User: A groove that is greasy along its floor and acidic around its rim sets a binder two chemical tasks at once: fill the first, answer the second. The target here is caltractin, from Chlamydomonadales, and the binder is a nanobody. How does the starting design go about it?
Target sequence: MTAKMGERDSREEIIKAFRLFDDDGSGTITLKDLRRVAKELGENLTDEELQEMIDEADRDGDGEINEEEFIRIMKKTSLF
Starting nanobody: QVQLQESGGGVVGPGGSLRLACAFSGRTSSIGITAWFRQTPGEERDFVAAINRLFGPTSYGDFVEGRFTITRDNAKNTVNLQMNFLKPEDTADYYCAASKSYFHADHWDYWGQGTQVTVSS

A model of the two together, with the target as the first chain:
Amino acid sequence: MTAKMGERDSREEIIKAFRLFDDDGSGTITLKDLRRVAKELGENLTDEELQEMIDEADRDGDGEINEEEFIRIMKKTSLF
Amino acid sequence: QVQLQESGGGVVGPGGSLRLACAFSGRTSSIGITAWFRQTPGEERDFVAAINRLFGPTSYGDFVEGRFTITRDNAKNTVNLQMNFLKPEDTADYYCAASKSYFHADHWDYWGQGTQVTVSS
């Protein structure tokens, strides 16, 4: 299936990323989740910057990012 | 403000490999999605690859055909493009670009000056 090379479903990559951040399986990405992963990746993001990310994605205003919200915003530009 | 600087371009024979790097300086927390584009004279820029520096997803242009890999090194403030099995058609100026958003790129806020890749047959 050589025609399938590089044909990874972007939705699967996005869901995989979501699950990496939501390591306790709660169904949401929280500020604590973002802080943990950012530190592991060597990013020097402040809590304010991390909260801005949550606010950008959080449609229902509960302060967390559920899987559907994450997929929606990640696919907004059609790159992923 | 953020500045992007490409490096790693050069001349290589067909089937060869090159590794491009895009180094960020300035307020690097403002760099979310990072991409590589390429351009030949008289043509529009072609999308090569993108990576979300925080969340990880990657995307590639169809012509890449599994030959290129985009990676991030957030501790060094770089995004790299490993190019393998290079073909003469890959000859172009390669540019990195970045969006301020960690989720999407409606447009690219920052651009580098480019690095030339030449694959001579």

Reply: Residues are numbered sequentially along each chain. The target's groove is lined by Phe21, Leu34, Ala38, Met53, Phe70 and Met74, with Glu13, Glu43, Glu49 and Glu56 nearby. The nanobody's CDR2 places Leu54 and Phe55 in the groove, and its CDR3 adds Phe103. Binder Arg53 forms a salt bridge with target Glu43. Structures and binding outcomes alike are a computer model's judgement of predicted interfaces; nothing here is measured.

User: The first step is p.Pro57Val + p.Ser59Ala + p.Phe103Tyr. In CDR2, Pro57 packs against target Glu13, Ile14, Ala17, Met74 and Phe80, while Ser59 hydrogen-bonds to the backbone of Leu79 and touches Phe80. In CDR3, Phe103 sits among Met53, Glu56, Ala57, Phe70, Ile73 and Met74. What happens?

Reply: Predicted binding is greatly improved, and all three substitutions carry forward. Tyr103 keeps every Phe103 contact and adds a hydrogen bond to the backbone of target Met53. Val57 gives up only Ala17; Ala59 keeps Phe80 but loses the Leu79 bond. The tyrosine's added polar group may help, though the three changes are not separated.

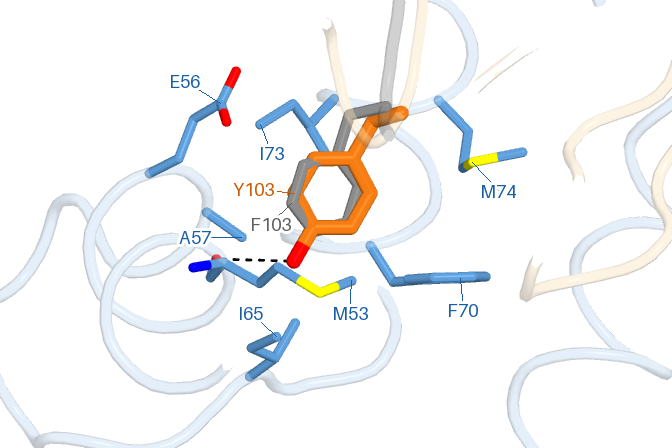
Close-up of p.Phe103Tyr, old side chain gray, new one orange, with target residues including Met53, Glu56 and Phe70 in blue. Here and below, any dashes link polar atoms that lie close in one sampled model; the description keeps to bonds found in a majority of the models.

User: Next, p.Leu54Val + p.Phe55Tyr + p.His104Lys. Leu54 packs on target Phe21, Ala38, Leu45 and Met53; Phe55 on Phe21, Leu34, Met53 and Phe70; His104, in CDR3, on Ile73, Lys76 and Thr77.

Reply: This underperforms the running best in silico by a wide margin, so the best stays as it was. The model finds no trustworthy placement for the variant, which means no new contacts can be read. One plausible factor is Lys104, which brings positive charge close to the target's own Lys76.

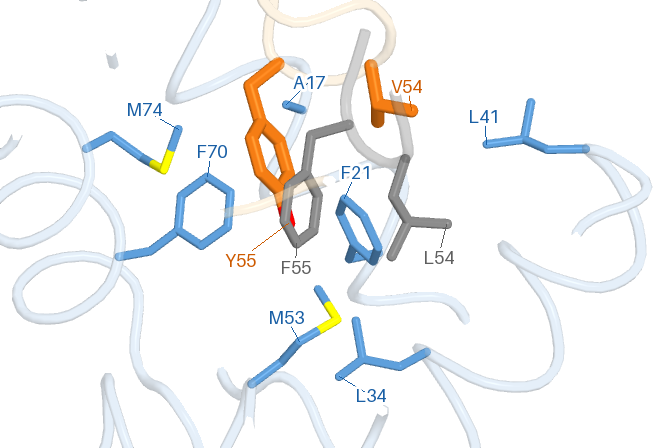
Close-up of p.Leu54Val + p.Phe55Tyr, with target residues including Phe21, Leu34, Met53 and Phe70.

User: Then p.Ile33Leu + p.Thr58Arg + p.Tyr103Ala, from that same running best. What do the old residues do?

Reply: Ile33, in CDR1, packs on target Leu79 and Phe80. Thr58, in CDR2, hydrogen-bonds to Glu13 through both backbone and side chain. Tyr103 has its broad groove contacts and the bond to Met53's backbone. The combination is predicted to be severely damaging and is dropped. Its pose is too uncertain to interpret, but alanine is far smaller than tyrosine and probably leaves much of that surface unfilled.

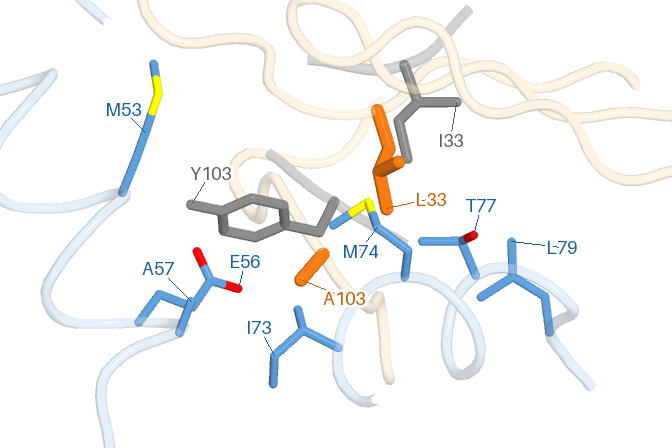
Close-up of p.Tyr103Ala + p.Ile33Leu, with target residues including Met53, Glu56, Ile73 and Leu79.

User: What about p.Ser29Asn + p.Val57Lys + p.His104Phe? Ser29, in CDR1, has only slight contact with target Asn44, Leu45 and Glu49. Val57 packs on Glu13, Ile14, Met74 and Phe80, and His104 on Ile73, Lys76 and Thr77.

Reply: Predicted binding is sharply reduced, and the running best is kept. No reliable interface emerges to show where the new side chains go. Lys57 could in principle answer Glu13, but it also sets a charge beside Ile14, Met74 and Phe80, which is a likely cost.

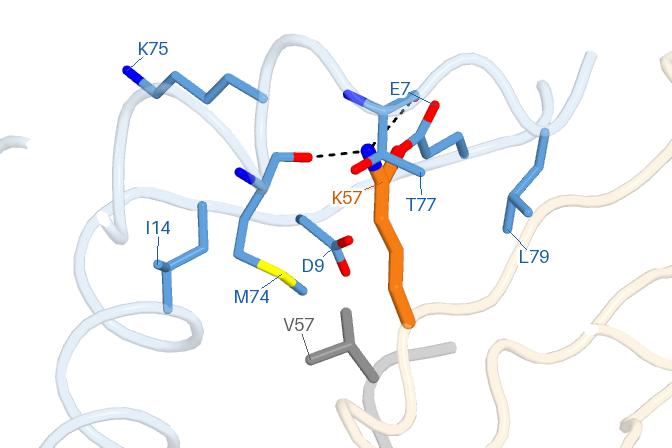
Close-up of p.Val57Lys, with target residues including Ile14, Met74 and Leu79.

User: The next step stays with nonpolar positions: p.Ile33Val + p.Leu54Gln + p.Phe55Val. Ile33 covers target Leu79 and Phe80, and Leu54 and Phe55 fill the groove around Phe21, Leu34, Ala38, Met53 and Phe70.

Reply: The variant falls far below the running best in silico and is not kept. The model cannot settle on a binding pose. Gln54 puts a polar group where the target offers mostly greasy side chains, and Val55 lacks the aromatic ring; either may contribute.

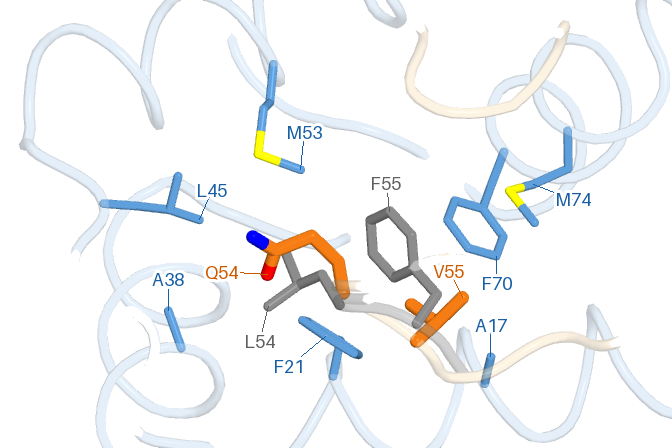
Close-up of p.Leu54Gln + p.Phe55Val, laid onto the earlier design's pose, with target residues including Phe21, Ala38, Met53 and Phe70.

User: And p.Asn52Asp + p.Thr58Ile + p.Tyr103Arg? Asn52 packs on target Met74 and Phe80, Thr58 bonds to Glu13, and Tyr103 spans Met53 to Met74.

Reply: A large predicted loss, so all three are discarded. With no dependable pose, the contacts cannot assign blame. Arg103 might pair with target Glu56, yet it also brings charge to Phe70, Ile73 and Met74, while Ile58 has no polar side chain to offer Glu13.

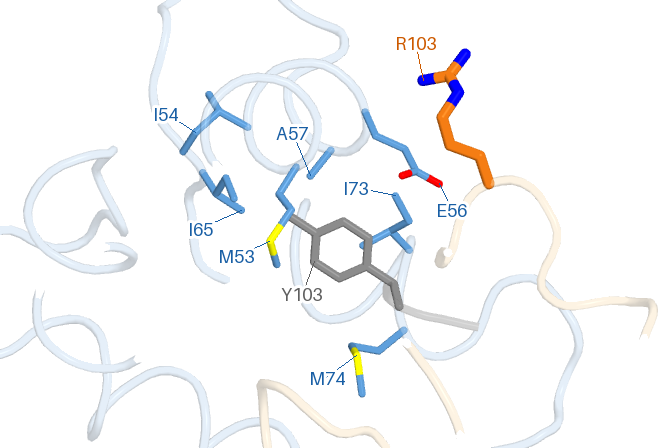
Close-up of p.Tyr103Arg, laid onto the earlier design's pose, with target residues including Met53, Glu56 and Ile73.

User: Now a set of closely related side chains: p.Leu54Ile + p.Val57Ala + p.Tyr103Phe. Leu54 touches target Phe21, Ala38, Leu45 and Met53; Val57 touches Glu13, Ile14, Met74 and Phe80; Tyr103 also bonds to Met53's backbone.

Reply: Despite the resemblance, it is predicted to be strongly damaging, and the running best stands. The interface is left unresolved. Phe103 cannot make the tyrosine's side-chain hydrogen bond, but the starting design also carries Phe103 and still has a readable interface, so that loss alone is a poor explanation.

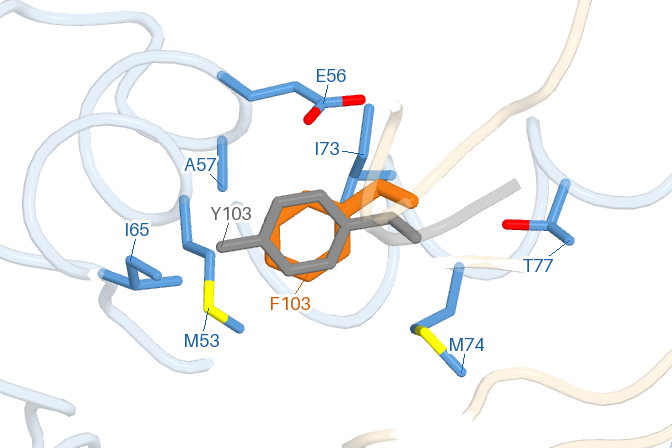
Close-up of p.Tyr103Phe, with target residues including Met53, Glu56, Ala57 and Ile73.

User: Phenylalanine appears again in p.Asn52Lys + p.Gly56Tyr + p.Tyr103Phe. Asn52 rests on target Met74 and Phe80, Gly56 only grazes Glu13, and Tyr103 has its usual groove contacts and backbone bond.

Reply: In silico, this step trails the running best badly and goes no further. No firm pose is available. Lys52 would place a charge near Met74 and Phe80, a probable penalty, but its share cannot be separated from the others.

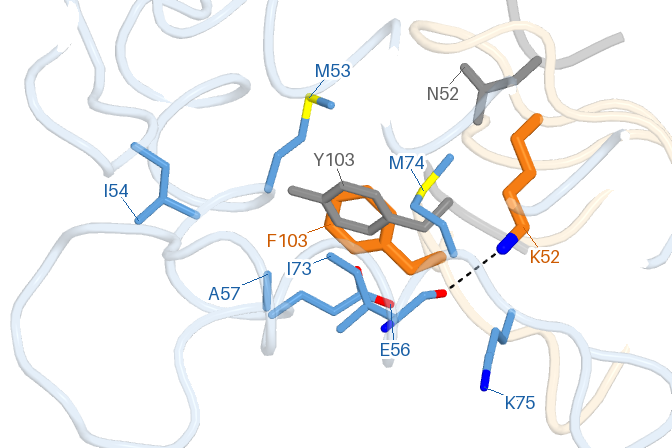
Close-up of p.Tyr103Phe + p.Asn52Lys, with target residues including Met53, Glu56 and Met74.

User: How does p.Leu54Arg + p.Ala59Gly + p.Ala105Ser fare? Leu54 sits on target Phe21, Ala38, Leu45 and Met53, Ala59 on Phe80, and the backbone of Ala105, in CDR3, hydrogen-bonds to Thr77.

Reply: Predicted binding drops steeply, leaving the running best unchanged. The new arrangement cannot be read with confidence. Arg54 is the most drastic chemical change, swapping a greasy side chain for a charged one against a mostly nonpolar surface, and probably costs something.

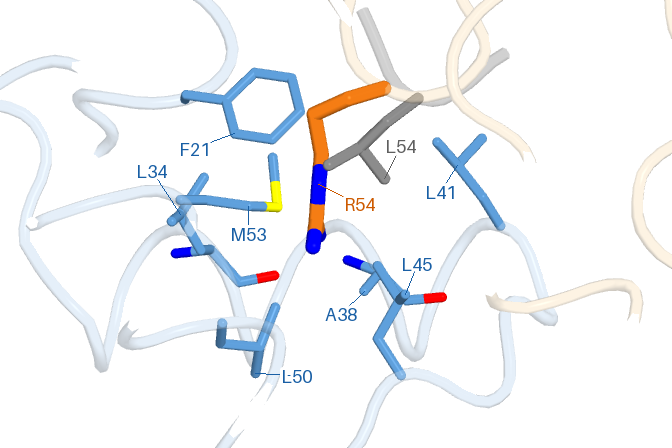
Close-up of p.Leu54Arg, laid onto the earlier design's pose, with target residues including Phe21, Ala38, Leu45 and Met53.

User: Consider p.Arg53Lys + p.Val57Tyr + p.Tyr102Asn. Arg53 holds its salt bridge to target Glu43, Val57 packs on Glu13, Ile14, Met74 and Phe80, and Tyr102 hydrogen-bonds to Glu52 and packs on Met53.

Reply: The model predicts a heavy loss, and none of these substitutions is adopted. It gives no credible account of the new contacts. Lys53 preserves the positive charge, so charge alone does not explain the result. Tyr57 is much bulkier than valine and may crowd its site.

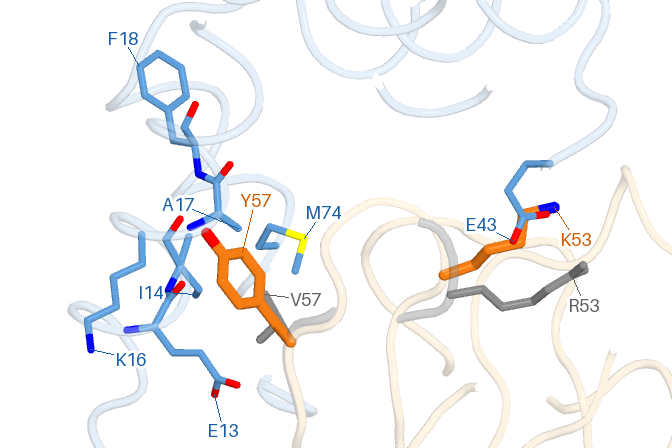
Close-up of p.Val57Tyr + p.Arg53Lys, laid onto the earlier design's pose, with target residues including Glu13, Ile14, Glu43 and Met74.

User: Next comes p.Ile31Val + p.Asn52Ser + p.His104Tyr. Ile31, in CDR1, has no steady target contact; Asn52 packs on target Met74 and Phe80; His104 packs on Ile73, Lys76 and Thr77.

Reply: This one outperforms the running best in silico, by a clear but not huge margin, and replaces it. Tyr104 keeps all three of histidine's contacts, while Ser52 retains only Phe80. Elsewhere, binder Arg27 gains a salt bridge to Glu49 and Tyr102 loses its bond to Glu52. A polar aromatic may suit the mixed surface at 104, but the contacts do not settle which change matters.

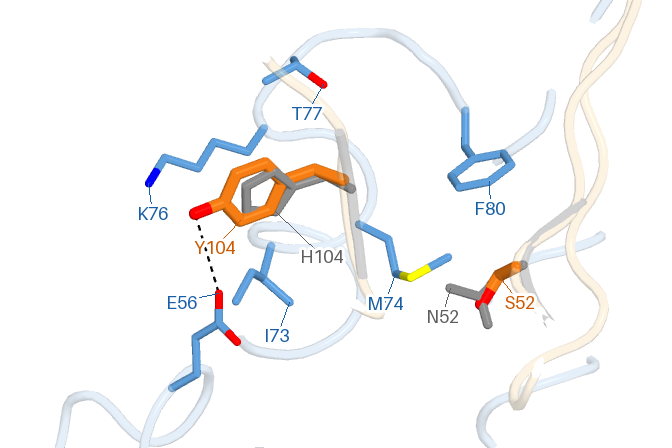
Close-up of p.His104Tyr + p.Asn52Ser, with target residues including Ile73, Lys76, Thr77 and Phe80.

User: From this new running best, p.Ser52Leu + p.Ser101Asn + p.Tyr103Ile. Ser52 touches target Phe80, Ser101 lies at the edge of Glu56, and Tyr103 fills its groove site.

Reply: It is predicted to be highly damaging, so Ser52, Ser101 and Tyr103 all remain. The variant's binding mode is undetermined. Ile103 is greasy, but it has neither an aromatic ring nor a polar group to replace the bond to Met53's backbone, a likely weakness.

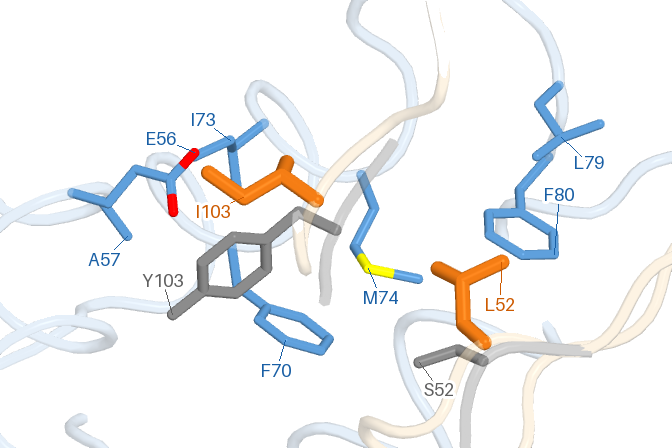
Close-up of p.Tyr103Ile + p.Ser52Leu, laid onto the earlier design's pose, with target residues including Glu56, Phe70, Met74 and Phe80.

User: And the pair p.Ala59Val + p.Tyr103Met, where Ala59 packs on target Phe80?

Reply: Predicted binding is much reduced, and the pair is rejected. Here the model does offer a pose, and it is shifted. Met103 keeps Met53, Glu56, Ile73 and Met74 but loses Ala57, Phe70 and the backbone bond; Val59 moves from Phe80 to Ser78. Binder Arg27 and Ser29 both lose Glu49. Several new greasy contacts evidently do not compensate, perhaps because those polar links are gone.

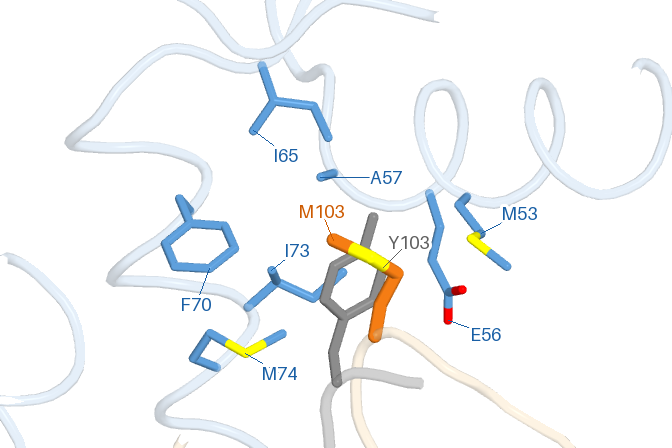
Close-up of p.Tyr103Met, with target residues including Met53, Glu56, Ala57 and Phe70.

User: What follows from p.Ile51Lys + p.Leu54Phe + p.Ala59Leu? Ile51 is barely in reach of target Phe80, Ala59 packs on it, and Leu54 lies against Phe21, Ala38, Leu45 and Met53.

Reply: The prediction is again far worse than the running best, which is retained. No interface can be assigned. Phe54 and Leu59 are both nonpolar, so greasiness is not what they lack; their extra size may be hard to accommodate, and Lys51 adds a charge near Phe80.

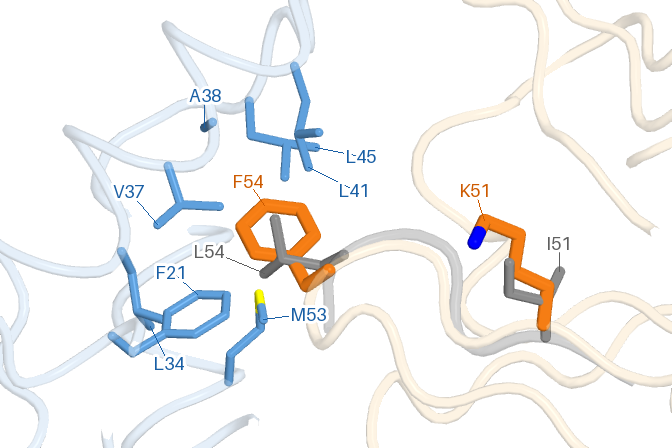
Close-up of p.Leu54Phe + p.Ile51Lys, with target residues including Phe21, Ala38, Leu45 and Met53.

User: Then p.Phe55Pro + p.Gly56Lys + p.Tyr102Phe. Phe55 packs on target Phe21, Leu34, Met53 and Phe70, Gly56 skims Glu13, and Tyr102 covers Leu45 and Met53.

Reply: This set underperforms severely in silico and is left behind. Its placement remains unclear. Losing Phe55's large aromatic side chain from such a greasy site is a reasonable suspect; Lys56, near an acid, has no obvious charge problem.

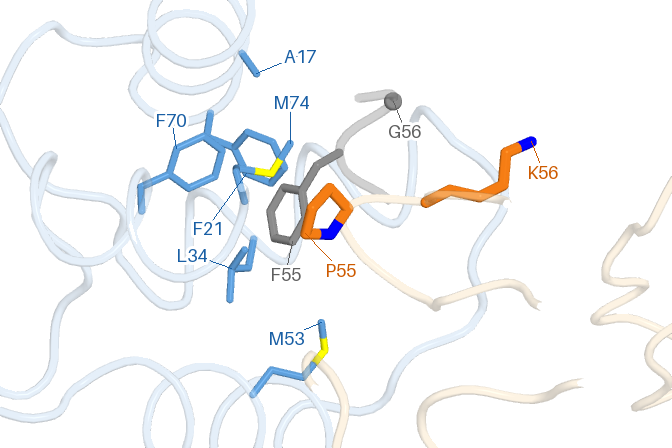
Close-up of p.Phe55Pro + p.Gly56Lys, with target residues including Phe21, Leu34, Met53 and Phe70.

User: The next step is p.Ser29Lys + p.Ala105Gln. Ser29 now hydrogen-bonds to target Glu49, and Ala105's backbone bonds to Thr77.

Reply: Predicted binding falls a long way, so neither change is kept. The pose is readable: Lys29 only brushes Asn44 and Glu49, Gln105 loses the Thr77 bond, and Arg27's salt bridge to Glu49 disappears. Lys29 has a charge suited to Glu49, yet no firm contact forms. The lost polar links may contribute.

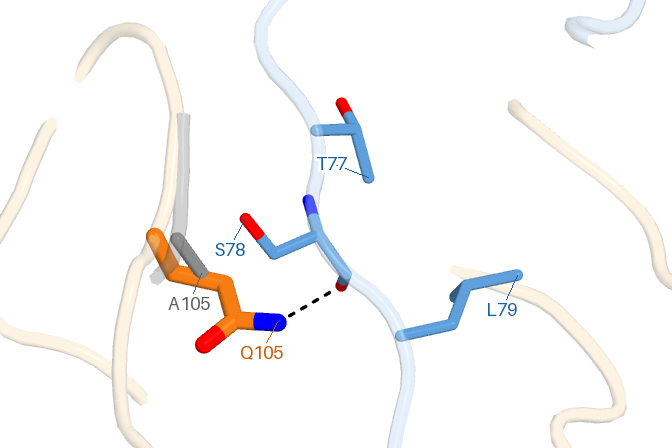
Close-up of p.Ala105Gln, with target residues Thr77, Ser78 and Leu79.

User: Now p.Leu54Tyr + p.Phe55Ser + p.Tyr103Gln, all at groove positions. Leu54 and Phe55 pack around target Phe21, Leu34, Ala38, Met53 and Phe70, with Tyr103 alongside.

Reply: The trio is predicted to be profoundly damaging and does not advance. The model commits to no pose. Ser55 and Gln103 replace aromatic rings with smaller or more polar groups, probably leaving the greasy surface poorly covered.

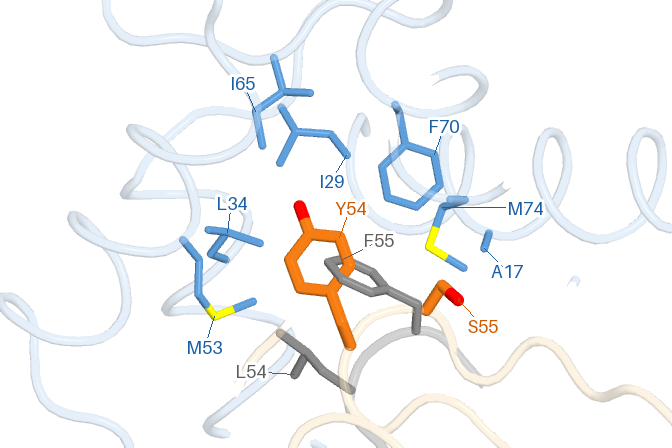
Close-up of p.Leu54Tyr + p.Phe55Ser, laid onto the earlier design's pose, with target residues including Leu34, Met53, Phe70 and Met74.

User: What if two starting residues return, as p.Ser52Asn + p.Tyr103Phe? Ser52 touches target Phe80; Tyr103 has its groove contacts and the bond to Met53's backbone.

Reply: The predicted loss is large, and Ser52 and Tyr103 stay. No usable pose explains it. Both returning residues occur in earlier designs with readable interfaces, so neither is inherently incompatible with this site. The missing tyrosine hydrogen bond may matter, but the size of the drop is unexplained.

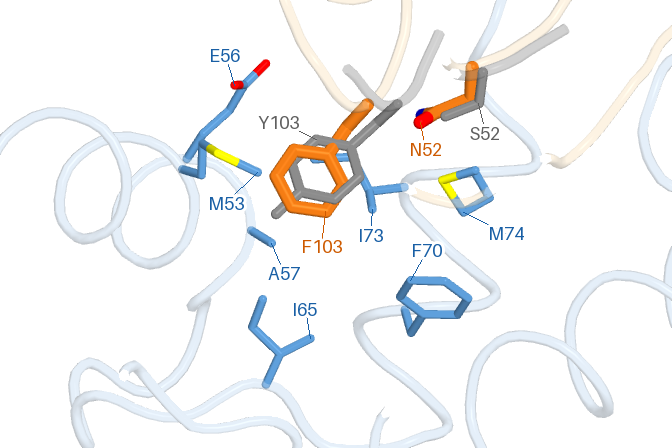
Close-up of p.Tyr103Phe + p.Ser52Asn, with target residues including Met53, Glu56, Phe70 and Met74.

User: Consider p.Arg27Lys + p.Thr34Val, both in CDR1. Arg27 holds a salt bridge to target Glu49, and Thr34 has no steady target contact.

Reply: The pair is predicted to be advantageous, a clear improvement, and both substitutions join the running best. Lys27 barely reaches Glu49, so the salt bridge is lost, and Val34 still has no steady contact. The listed contacts therefore do not explain the gain.

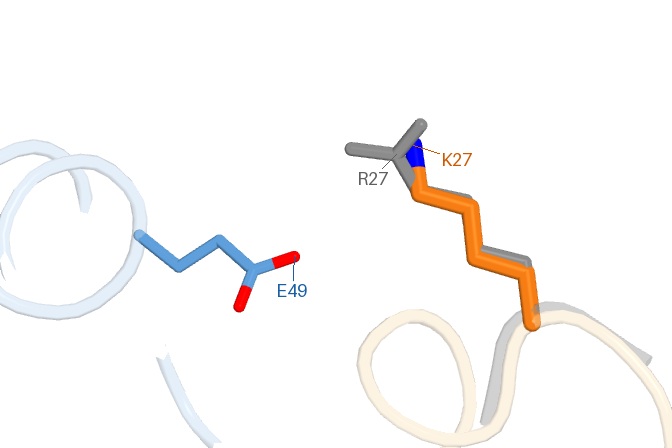
Close-up of p.Arg27Lys, with target residue Glu49.

User: Which design is the overall best, and how does it compare with the start?

Reply: It is the design from that step, carrying Lys27, Val31, Val34, Ser52, Val57, Ala59, Tyr103 and Tyr104. Its predicted binding is far better than the starting design's, with a confidently modelled interface.
Final nanobody: QVQLQESGGGVVGPGGSLRLACAFSGKTSSVGIVAWFRQTPGEERDFVAAISRLFGVTAYGDFVEGRFTITRDNAKNTVNLQMNFLKPEDTADYYCAASKSYYYADHWDYWGQGTQVTVSS

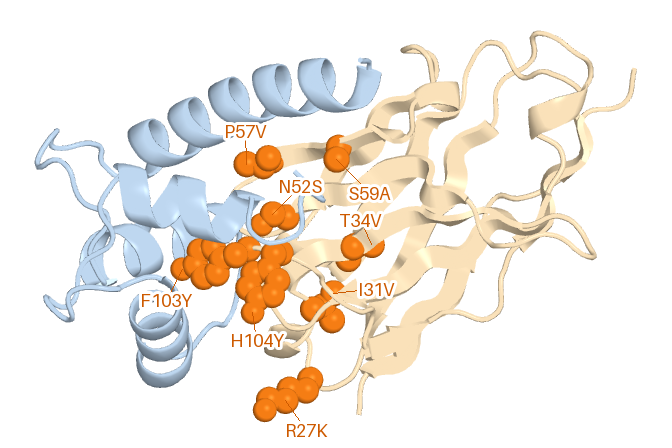
The whole final complex, target pale blue and binder pale orange, with side chains that differ from the start as orange spheres.

User: What, then, does this target want from a binder?

Reply: The predictions favor a greasy core with polar contacts around it. Leu54 and Phe55 fill the groove at target Phe21, Leu34, Ala38, Met53 and Phe70. Every replacement tried at either position, polar or nonpolar, belongs to a losing combination, so keeping both is the cautious choice. At 103, tyrosine is favored: it covers Met53 to Met74 and bonds to Met53's backbone. Phenylalanine serves the start, but each return to it, always alongside other changes, loses.

Around that core, small side chains are favored at 52 and 59, serine and alanine, and compact, nonpolar valine at 57. Tyrosine suits 104, where it meets Ile73, Lys76 and Thr77 and, in the final model, hydrogen-bonds to Glu56. For the acids, keep Arg53 for Glu43, Thr58 for Glu13 and Ser29 for Glu49. Ala105's backbone bond to Thr77 also looks worth preserving. Position 27 is a caution: a visible salt bridge can go while the prediction improves.

Avoid placing charge against the greasy surface, trimming the aromatic side chains at 55 and 103, or adding bulk at 57 and 59. These remain inferences, because every step combines substitutions and none isolates a single residue's effect.